# An antibody Fv against a DUF86 domain-containing protein

The starting design was an antibody Fv, a pair of heavy-chain and light-chain variable domains, set against a largely helical surface of a DUF86 domain-containing protein from Candidatus Brocadiales. All structures here were predicted, and each effect came from comparing modelled interfaces rather than from measurement.

Target sequence: MSRLRDKKDVLLESFKNDLDLQDIVLRNLQLAIQGCIDIGSHVISDEGWGIVGSLNEIFYLLQTKGVIKGGLAERMVSMVGFRNVLVHEYEDINLDIVYNIVHSHLKDIDEYLLAVVGYFKLE

Starting design: VH: EVQLVQSGGGLVKPGGSLRLSCAASGITFSDYAISWVRQAPGKGLEWVSVIDPDGDTYYADSVKGRFTISRDNSKNTLYLQMNSLRAEDTAVYYCARLAPGIIISPEDYYWGQGTLVTVSS VL: DIQMTQSPSSLSASVGDRVTITCRASQSVGDDLNWYQQKPGKAPKLLIYAADNLASGVPSRFSGSGSETEFTLTISSLHPDDFATYYCQQYDDFPWVTFGQGTKVEIK

Residues are numbered sequentially along each chain, not by an antibody scheme. Heavy-chain Ala33 and Pro53 rested on target Tyr60, while heavy-chain Ile102 and Ile104 covered a patch around target Met79 and Phe82. Light-chain Asp31 and Asp32 formed salt bridges with target Lys107 and Arg75, respectively. Each variant was made from, and compared with, the parent sequence, meaning the best design up to that point.

## Charged and nonpolar contacts across the loops

The first variant changed light-chain Asp32 to Arg and Phe94 to Ser. The aspartate had paired with target Arg75, and the phenylalanine had lain against target Tyr60, Gly70 and Glu74. Predicted affinity was far lower, and the model could not place the antibody reliably. Facing one arginine with another and removing an aromatic ring were both plausible causes.

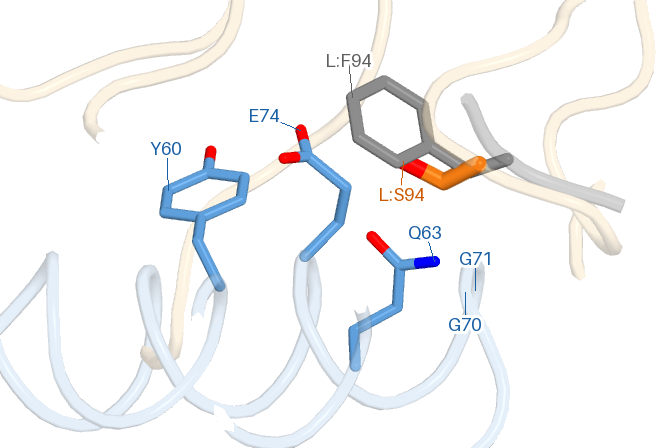
Light-chain Phe94 to Ser, overlaid on the parent pose near target Tyr60, Gly70 and Glu74, with the old side chain gray, the new one orange and target residues blue. Dashes in these pictures mark polar contacts in a single prediction; the description keeps to bonds found in a majority of the models.

Heavy-chain Asp56 to Leu came with light-chain Asp32 to Thr. These aspartates had made a hydrogen bond to target Thr64 and the salt bridge to target Arg75, respectively. The pair was predicted to be severely damaging, and no dependable complex emerged. Leucine cannot hydrogen-bond through its side chain and threonine has no charge, so either original interaction may have been missed.

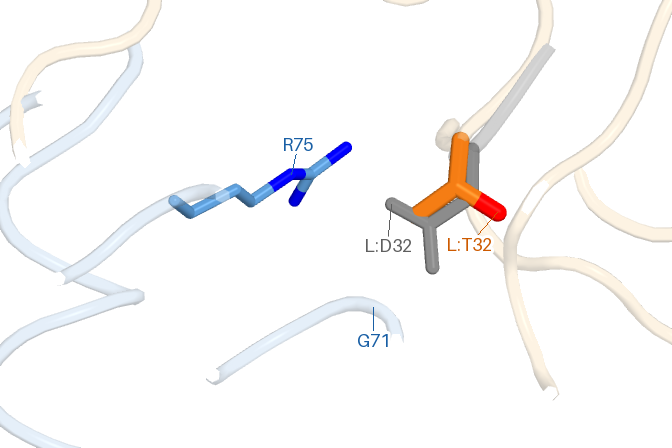
Light-chain Asp32 to Thr, overlaid on the parent pose beside target Gly71 and Arg75.

Next came heavy-chain Pro53 to Met, at a contact with target Tyr60, and light-chain Asn53 to Leu, at a hydrogen bond to target Asn100. Predicted affinity fell steeply, leaving the binding position uncertain. Methionine may have loosened a loop that proline stiffened, or leucine may have left the target's amide without a partner.

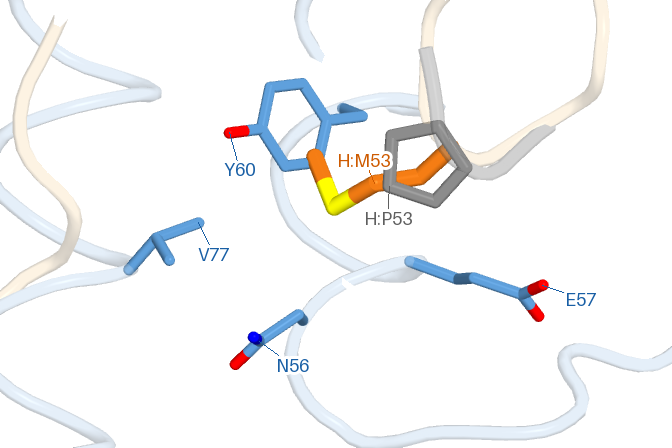
Heavy-chain Pro53 to Met, overlaid on the parent pose near target Asn56, Glu57 and Tyr60.

In the heavy chain, Gly101 to Glu was combined with Ile102 to Gln. The glycine had only grazed target Arg75 and His105, whereas the isoleucine had pressed against target Ser78, Met79 and His105 and hydrogen-bonded to Ser78 through its backbone. This variant was predicted to be highly damaging. It gave no trustworthy arrangement, perhaps because polar side chains suited this partly hydrophobic patch poorly.

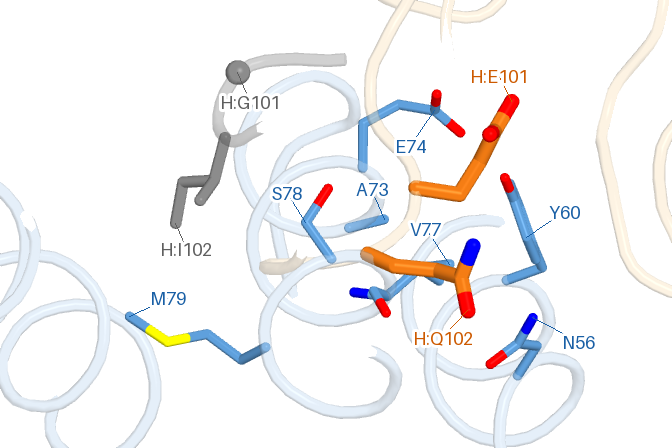
Heavy-chain Gly101 to Glu and Ile102 to Gln, overlaid on the parent pose near target Glu74, Val77, Ser78 and Met79.

## The surface around target Tyr60 and Glu74

Heavy-chain Asp52 to Tyr and Asp54 to Asn were joined by light-chain Asp31 to Trp. Heavy-chain Asp52 had scarcely reached target Tyr60 and Thr64, while Asp54 had touched target Leu61 and hydrogen-bonded to its backbone, close to the like charge of target Glu57. Light-chain Asp31 had paired with target Lys107. Predicted affinity was higher, and this became the parent sequence.

Heavy-chain Tyr52 now lay against target Tyr60, Gln63 and Thr64 and hydrogen-bonded to Gln63, while heavy-chain Asn54 only brushed target Glu57. Light-chain Trp31 rested on target Lys107, whose long aliphatic stem can suit an aromatic ring. Added packing and reduced repulsion probably outweighed the lost interactions, though no single replacement could be credited.

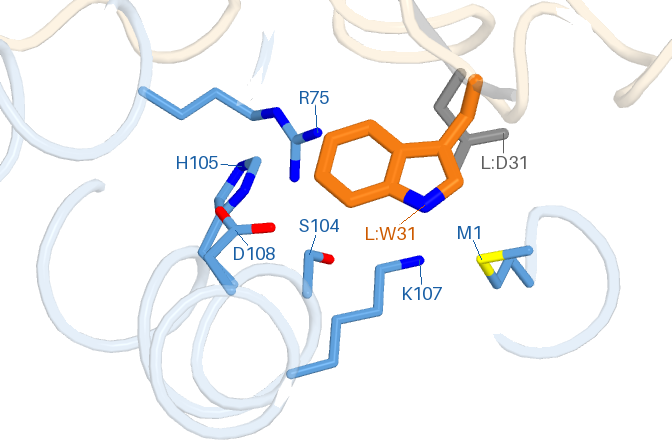
Light-chain Asp31 to Trp near target Ser104, His105, Lys107 and Asp108.

Heavy-chain Asp31 to Glu and Pro100 to Ala followed. The aspartate's backbone had hydrogen-bonded to target Asn56, and the proline had made slight contact with target Ser78. Together they were predicted to be advantageous and were carried forward. Heavy-chain Glu31 kept the backbone bond, and Ala100 settled against target Glu74, possibly because the loop could sit differently without the proline ring.

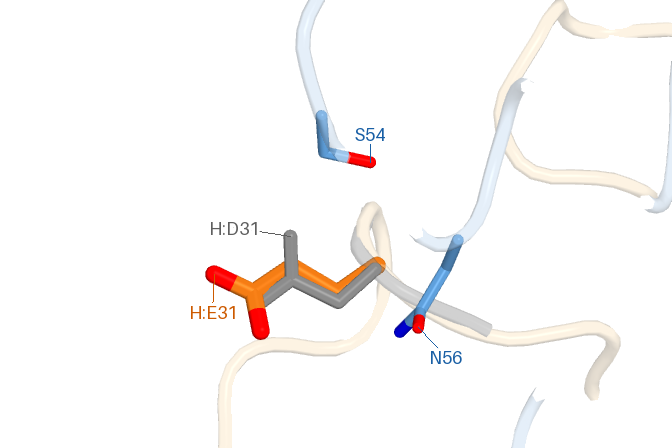
Heavy-chain Asp31 to Glu beside target Ser54 and Asn56.

Another variant paired heavy-chain Ala33 to Gln with light-chain Tyr91 to Glu. The alanine had met target Tyr60 through packing and a backbone hydrogen bond, and the tyrosine had covered target Gly71. Predicted affinity was much lower. Heavy-chain Gln33 gained a hydrogen bond to target Glu74 but lost the backbone bond, and light-chain Glu91 hardly reached the target. Light-chain Asn53 also lost its bond to target Asn100, suggesting a wider shift in the fit.

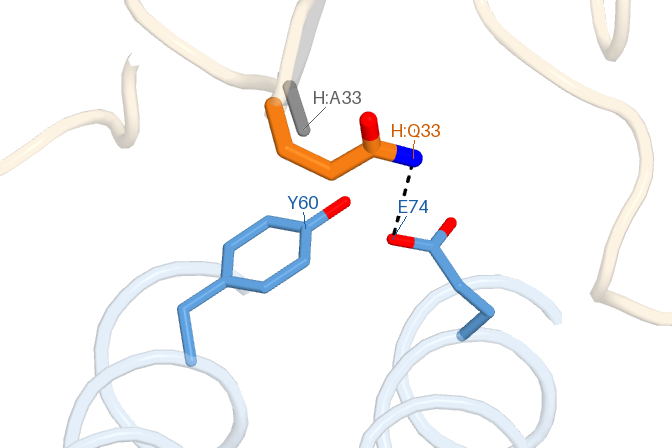
Heavy-chain Ala33 to Gln near target Tyr60 and Glu74.

Heavy-chain Tyr52 to Phe and Gly101 to His were tried with light-chain Asp92 to Tyr. The tyrosine had touched target Tyr60 and hydrogen-bonded to target Gln63, the glycine had skimmed the surface, and the aspartate had a salt bridge to target Lys69 and a backbone bond to target Gly71. The set was predicted to be very damaging.

Heavy-chain Phe52 lost the Gln63 bond, and light-chain Tyr92 exchanged the salt bridge for packing. Heavy-chain His101 reached target Arg75, Ser78 and Asp108, but neighbouring Ile102 lost its backbone bond to target Ser78. The new contacts apparently did not repay these losses.

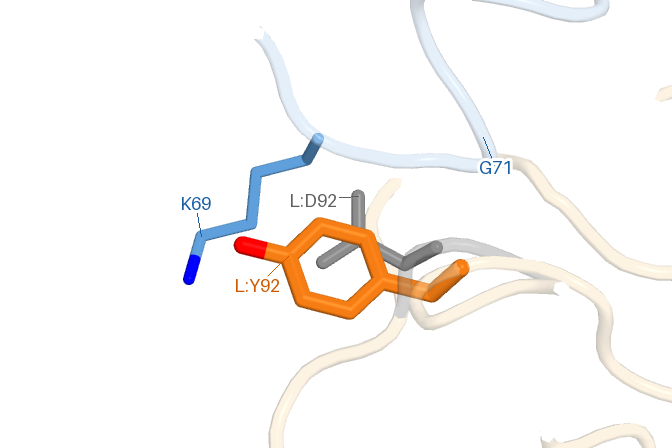
Light-chain Asp92 to Tyr beside target Lys69 and Gly71.

Three heavy-chain side chains were then enlarged: Tyr32 to Trp, Ala100 to Phe and Gly101 to Ala. The first had rested on target Val77, the second on target Glu74, and the third had been only lightly engaged. A large drop in predicted affinity followed. Heavy-chain Trp32 kept its contact and Ala101 met target Arg75, but Phe100 made little contact, and light-chain Phe94 came away from target Glu74. The added bulk may have displaced the loops.

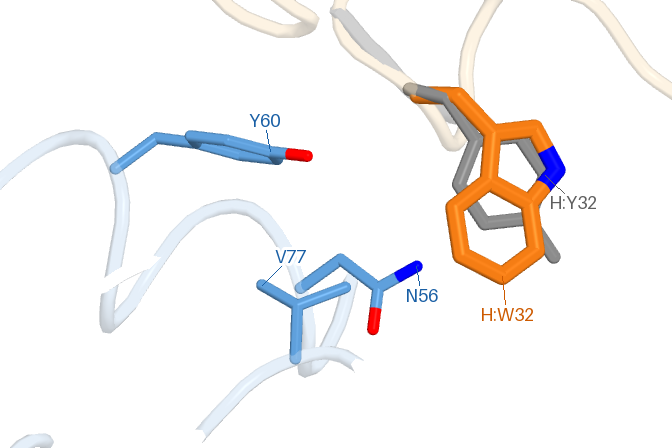
Heavy-chain Tyr32 to Trp near target Asn56, Tyr60 and Val77.

Heavy-chain Ala33 to Thr and Tyr52 to Lys altered residues that both lay against target Tyr60, the tyrosine also bonding to target Gln63. Predicted affinity was far lower, with no reliable placement of the antibody. Branched threonine may have crowded a tight site, and flexible lysine probably could not substitute for a flat ring.

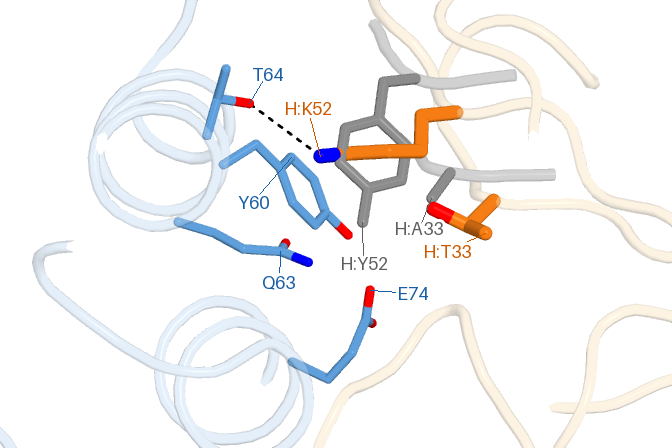
Heavy-chain Ala33 to Thr and Tyr52 to Lys near target Tyr60, Gln63, Thr64 and Glu74.

## The rim of the interface

Neither residue changed in heavy-chain Tyr58 to Leu and Tyr109 to His had been in consistent contact with the target. Predicted affinity rose, and both replacements entered the parent sequence. The new residues also stayed clear of the target, so the contacts did not explain the gain.

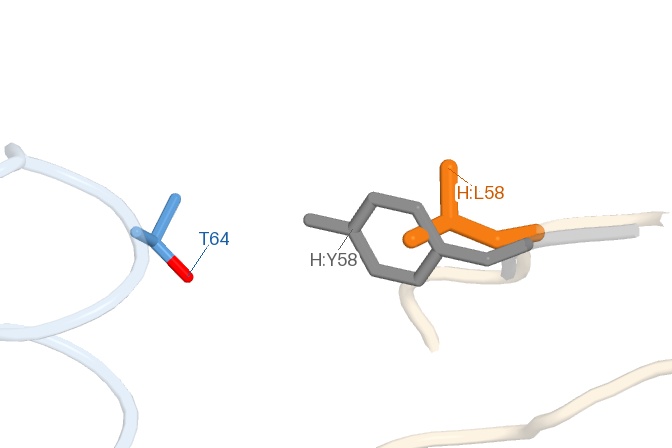
Heavy-chain Tyr58 to Leu, with target Thr64.

On the light chain, Trp31 to Ser, Asn53 to Phe and Asp92 to Asn were made together. The old side chains had, respectively, packed against target Lys107, hydrogen-bonded to target Asn100 and formed a salt bridge with target Lys69. The combination was predicted to be strongly damaging. Light-chain Ser31 scarcely reached its lysine, Phe53 lay on target Asn100 and Ser104 without a hydrogen bond, and Asn92 kept only the backbone bond to target Gly71. Any of these losses could have contributed.

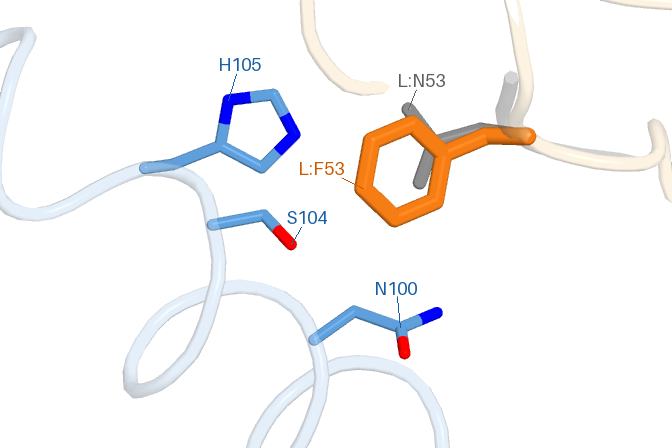
Light-chain Asn53 to Phe near target Asn100, Ser104 and His105.

Two reversions, heavy-chain Glu31 to Asp and light-chain Trp31 to Asp, accompanied heavy-chain Asp56 to Tyr. The glutamate had a backbone bond to target Asn56, the tryptophan lay on target Lys107, and heavy-chain Asp56 by now only grazed target Thr64. Predicted affinity dropped sharply. Yet the backbone bond survived, the salt bridge to Lys107 returned, and heavy-chain Tyr56 packed against Thr64. Tryptophan may have served that lysine better than a solvent-exposed charge pair, although the other replacements could also have been responsible.

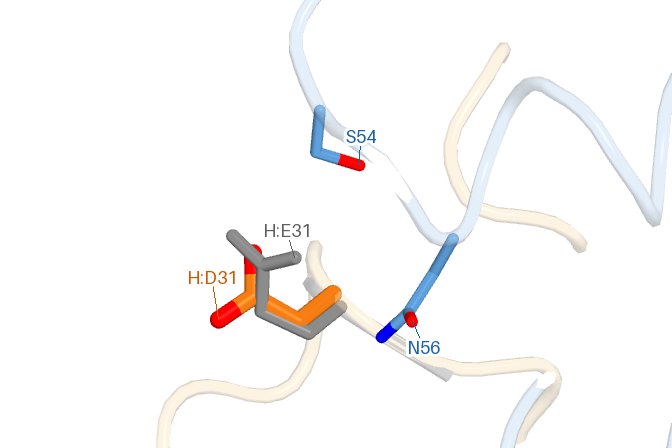
Heavy-chain Glu31 to Asp beside target Ser54 and Asn56.

Heavy-chain Asp56 to Lys, at that marginal contact with target Thr64, was paired with heavy-chain Leu98 to Pro, which had no lasting contact. Predicted affinity was lower. Neither new residue engaged the target more closely, and heavy-chain Ile104 lost a contact with target Val85. The cause was unclear, though every variant replacing heavy-chain Asp56 had fared worse than its parent.

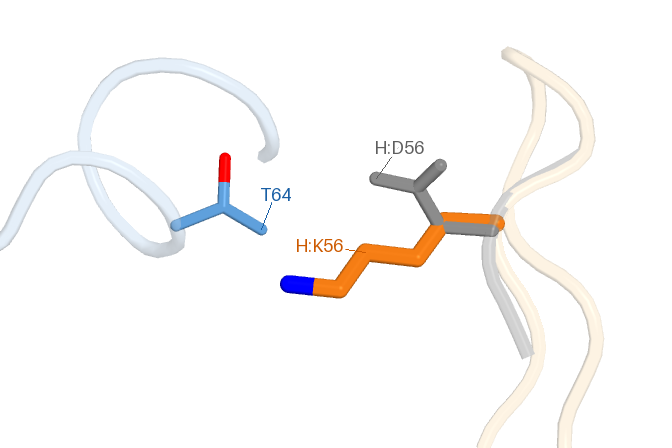
Heavy-chain Asp56 to Lys near target Thr64.

## The CDR3 loops

Heavy-chain Leu98 to Pro appeared again, now with light-chain Trp96 to Arg and Val97 to Ile. None of the old residues had touched the target consistently. This set was predicted to be advantageous and became the parent sequence. The new residues made no steady contacts either, but heavy-chain Tyr52 regained packing against target Thr64, and light-chain Tyr91 formed a backbone hydrogen bond with target Gly71. An indirect effect on loop shape seemed likely. Having appeared in both a loss and a gain, the proline could not be judged alone.

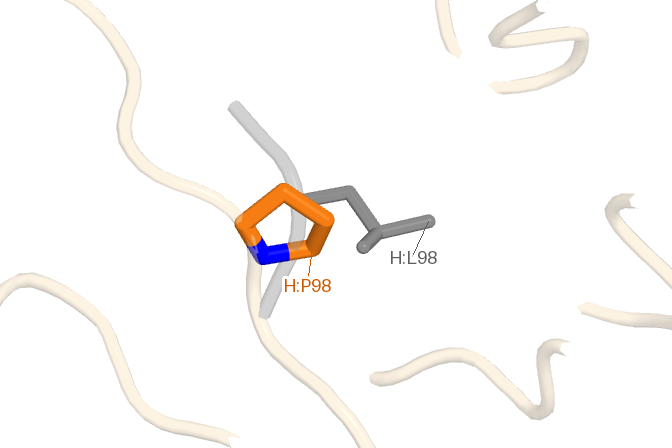
Heavy-chain Leu98 to Pro, with no target residue close enough to be drawn.

A conservative heavy-chain set comprised Tyr52 to Phe, Ile102 to Leu and Ile104 to Leu. The tyrosine had packed against target Tyr60 and Thr64 and bonded to target Gln63. Heavy-chain Ile102 had covered target Met79, Ile101 and His105, and heavy-chain Ile104 had covered target Phe82 and Ile97. The variant was predicted to be damaging. Both leucines stayed on the hydrophobic patch with rearranged contacts, while the phenylalanine again lacked the Gln63 bond. The missing hydroxyl was a plausible cause, as was the altered shape of the leucines.

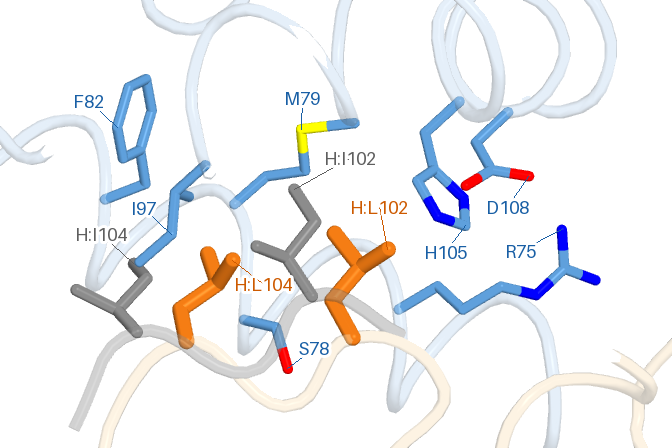
Heavy-chain Ile102 to Leu and Ile104 to Leu near target Ser78, Met79, Phe82, Ile97 and His105.

## What the target wants from a binder

The best design was the parent sequence that had acquired heavy-chain Pro98 and light-chain Arg96 and Ile97. It also retained heavy-chain Glu31, Tyr52, Asn54, Leu58, Ala100 and His109, and light-chain Trp31. Its predicted affinity was far higher than at the start, and its interface was modelled with confidence.

Final design: VH: EVQLVQSGGGLVKPGGSLRLSCAASGITFSEYAISWVRQAPGKGLEWVSVIYPNGDTLYADSVKGRFTISRDNSKNTLYLQMNSLRAEDTAVYYCARPAAGIIISPEDHYWGQGTLVTVSS VL: DIQMTQSPSSLSASVGDRVTITCRASQSVGWDLNWYQQKPGKAPKLLIYAADNLASGVPSRFSGSGSETEFTLTISSLHPDDFATYYCQQYDDFPRITFGQGTKVEIK

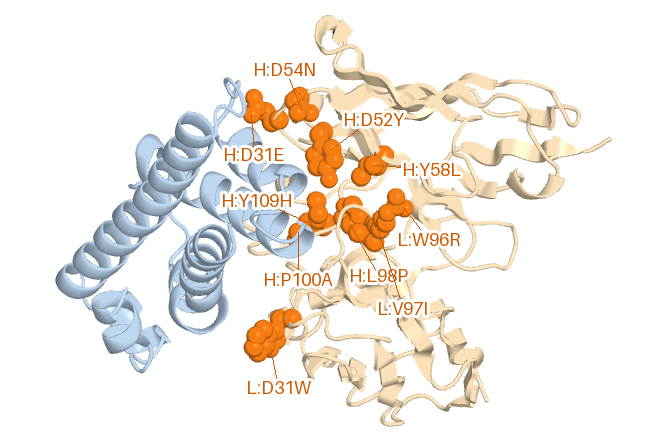
The whole final complex, with the target pale blue, the binder pale orange and side chains that differ from the start shown as orange spheres.

Because replacements always came in groups, the preferences at single positions remained inferences. On the heavy chain, the predictions favored small Ala33 and rigid Pro53 against target Tyr60, with Tyr52 supplying both a ring for packing and a hydrogen bond to target Gln63. They favored small residues at heavy-chain 100 and 101, followed by Ile102 and Ile104 over the patch around target Met79, Phe82 and Ile97. Heavy-chain Arg97, never varied, formed a salt bridge with target Glu74.

On the light chain, they favored acidic Asp32 and Asp92 opposite target Arg75 and Lys69, and polar Asn53 opposite target Asn100. Aromatic residues were preferred elsewhere: Trp31 on target Lys107, and Tyr91 and Phe94 near target Gly70 and Gly71.

The predictions argued against enlarging heavy-chain Ala33 or Gly101, replacing heavy-chain Asp56, making heavy-chain Ile102 polar, or giving up the hydroxyl of heavy-chain Tyr52 or the light-chain salt bridges to target Arg75 and Lys69. New contacts seldom appeared to compensate for disturbing these features.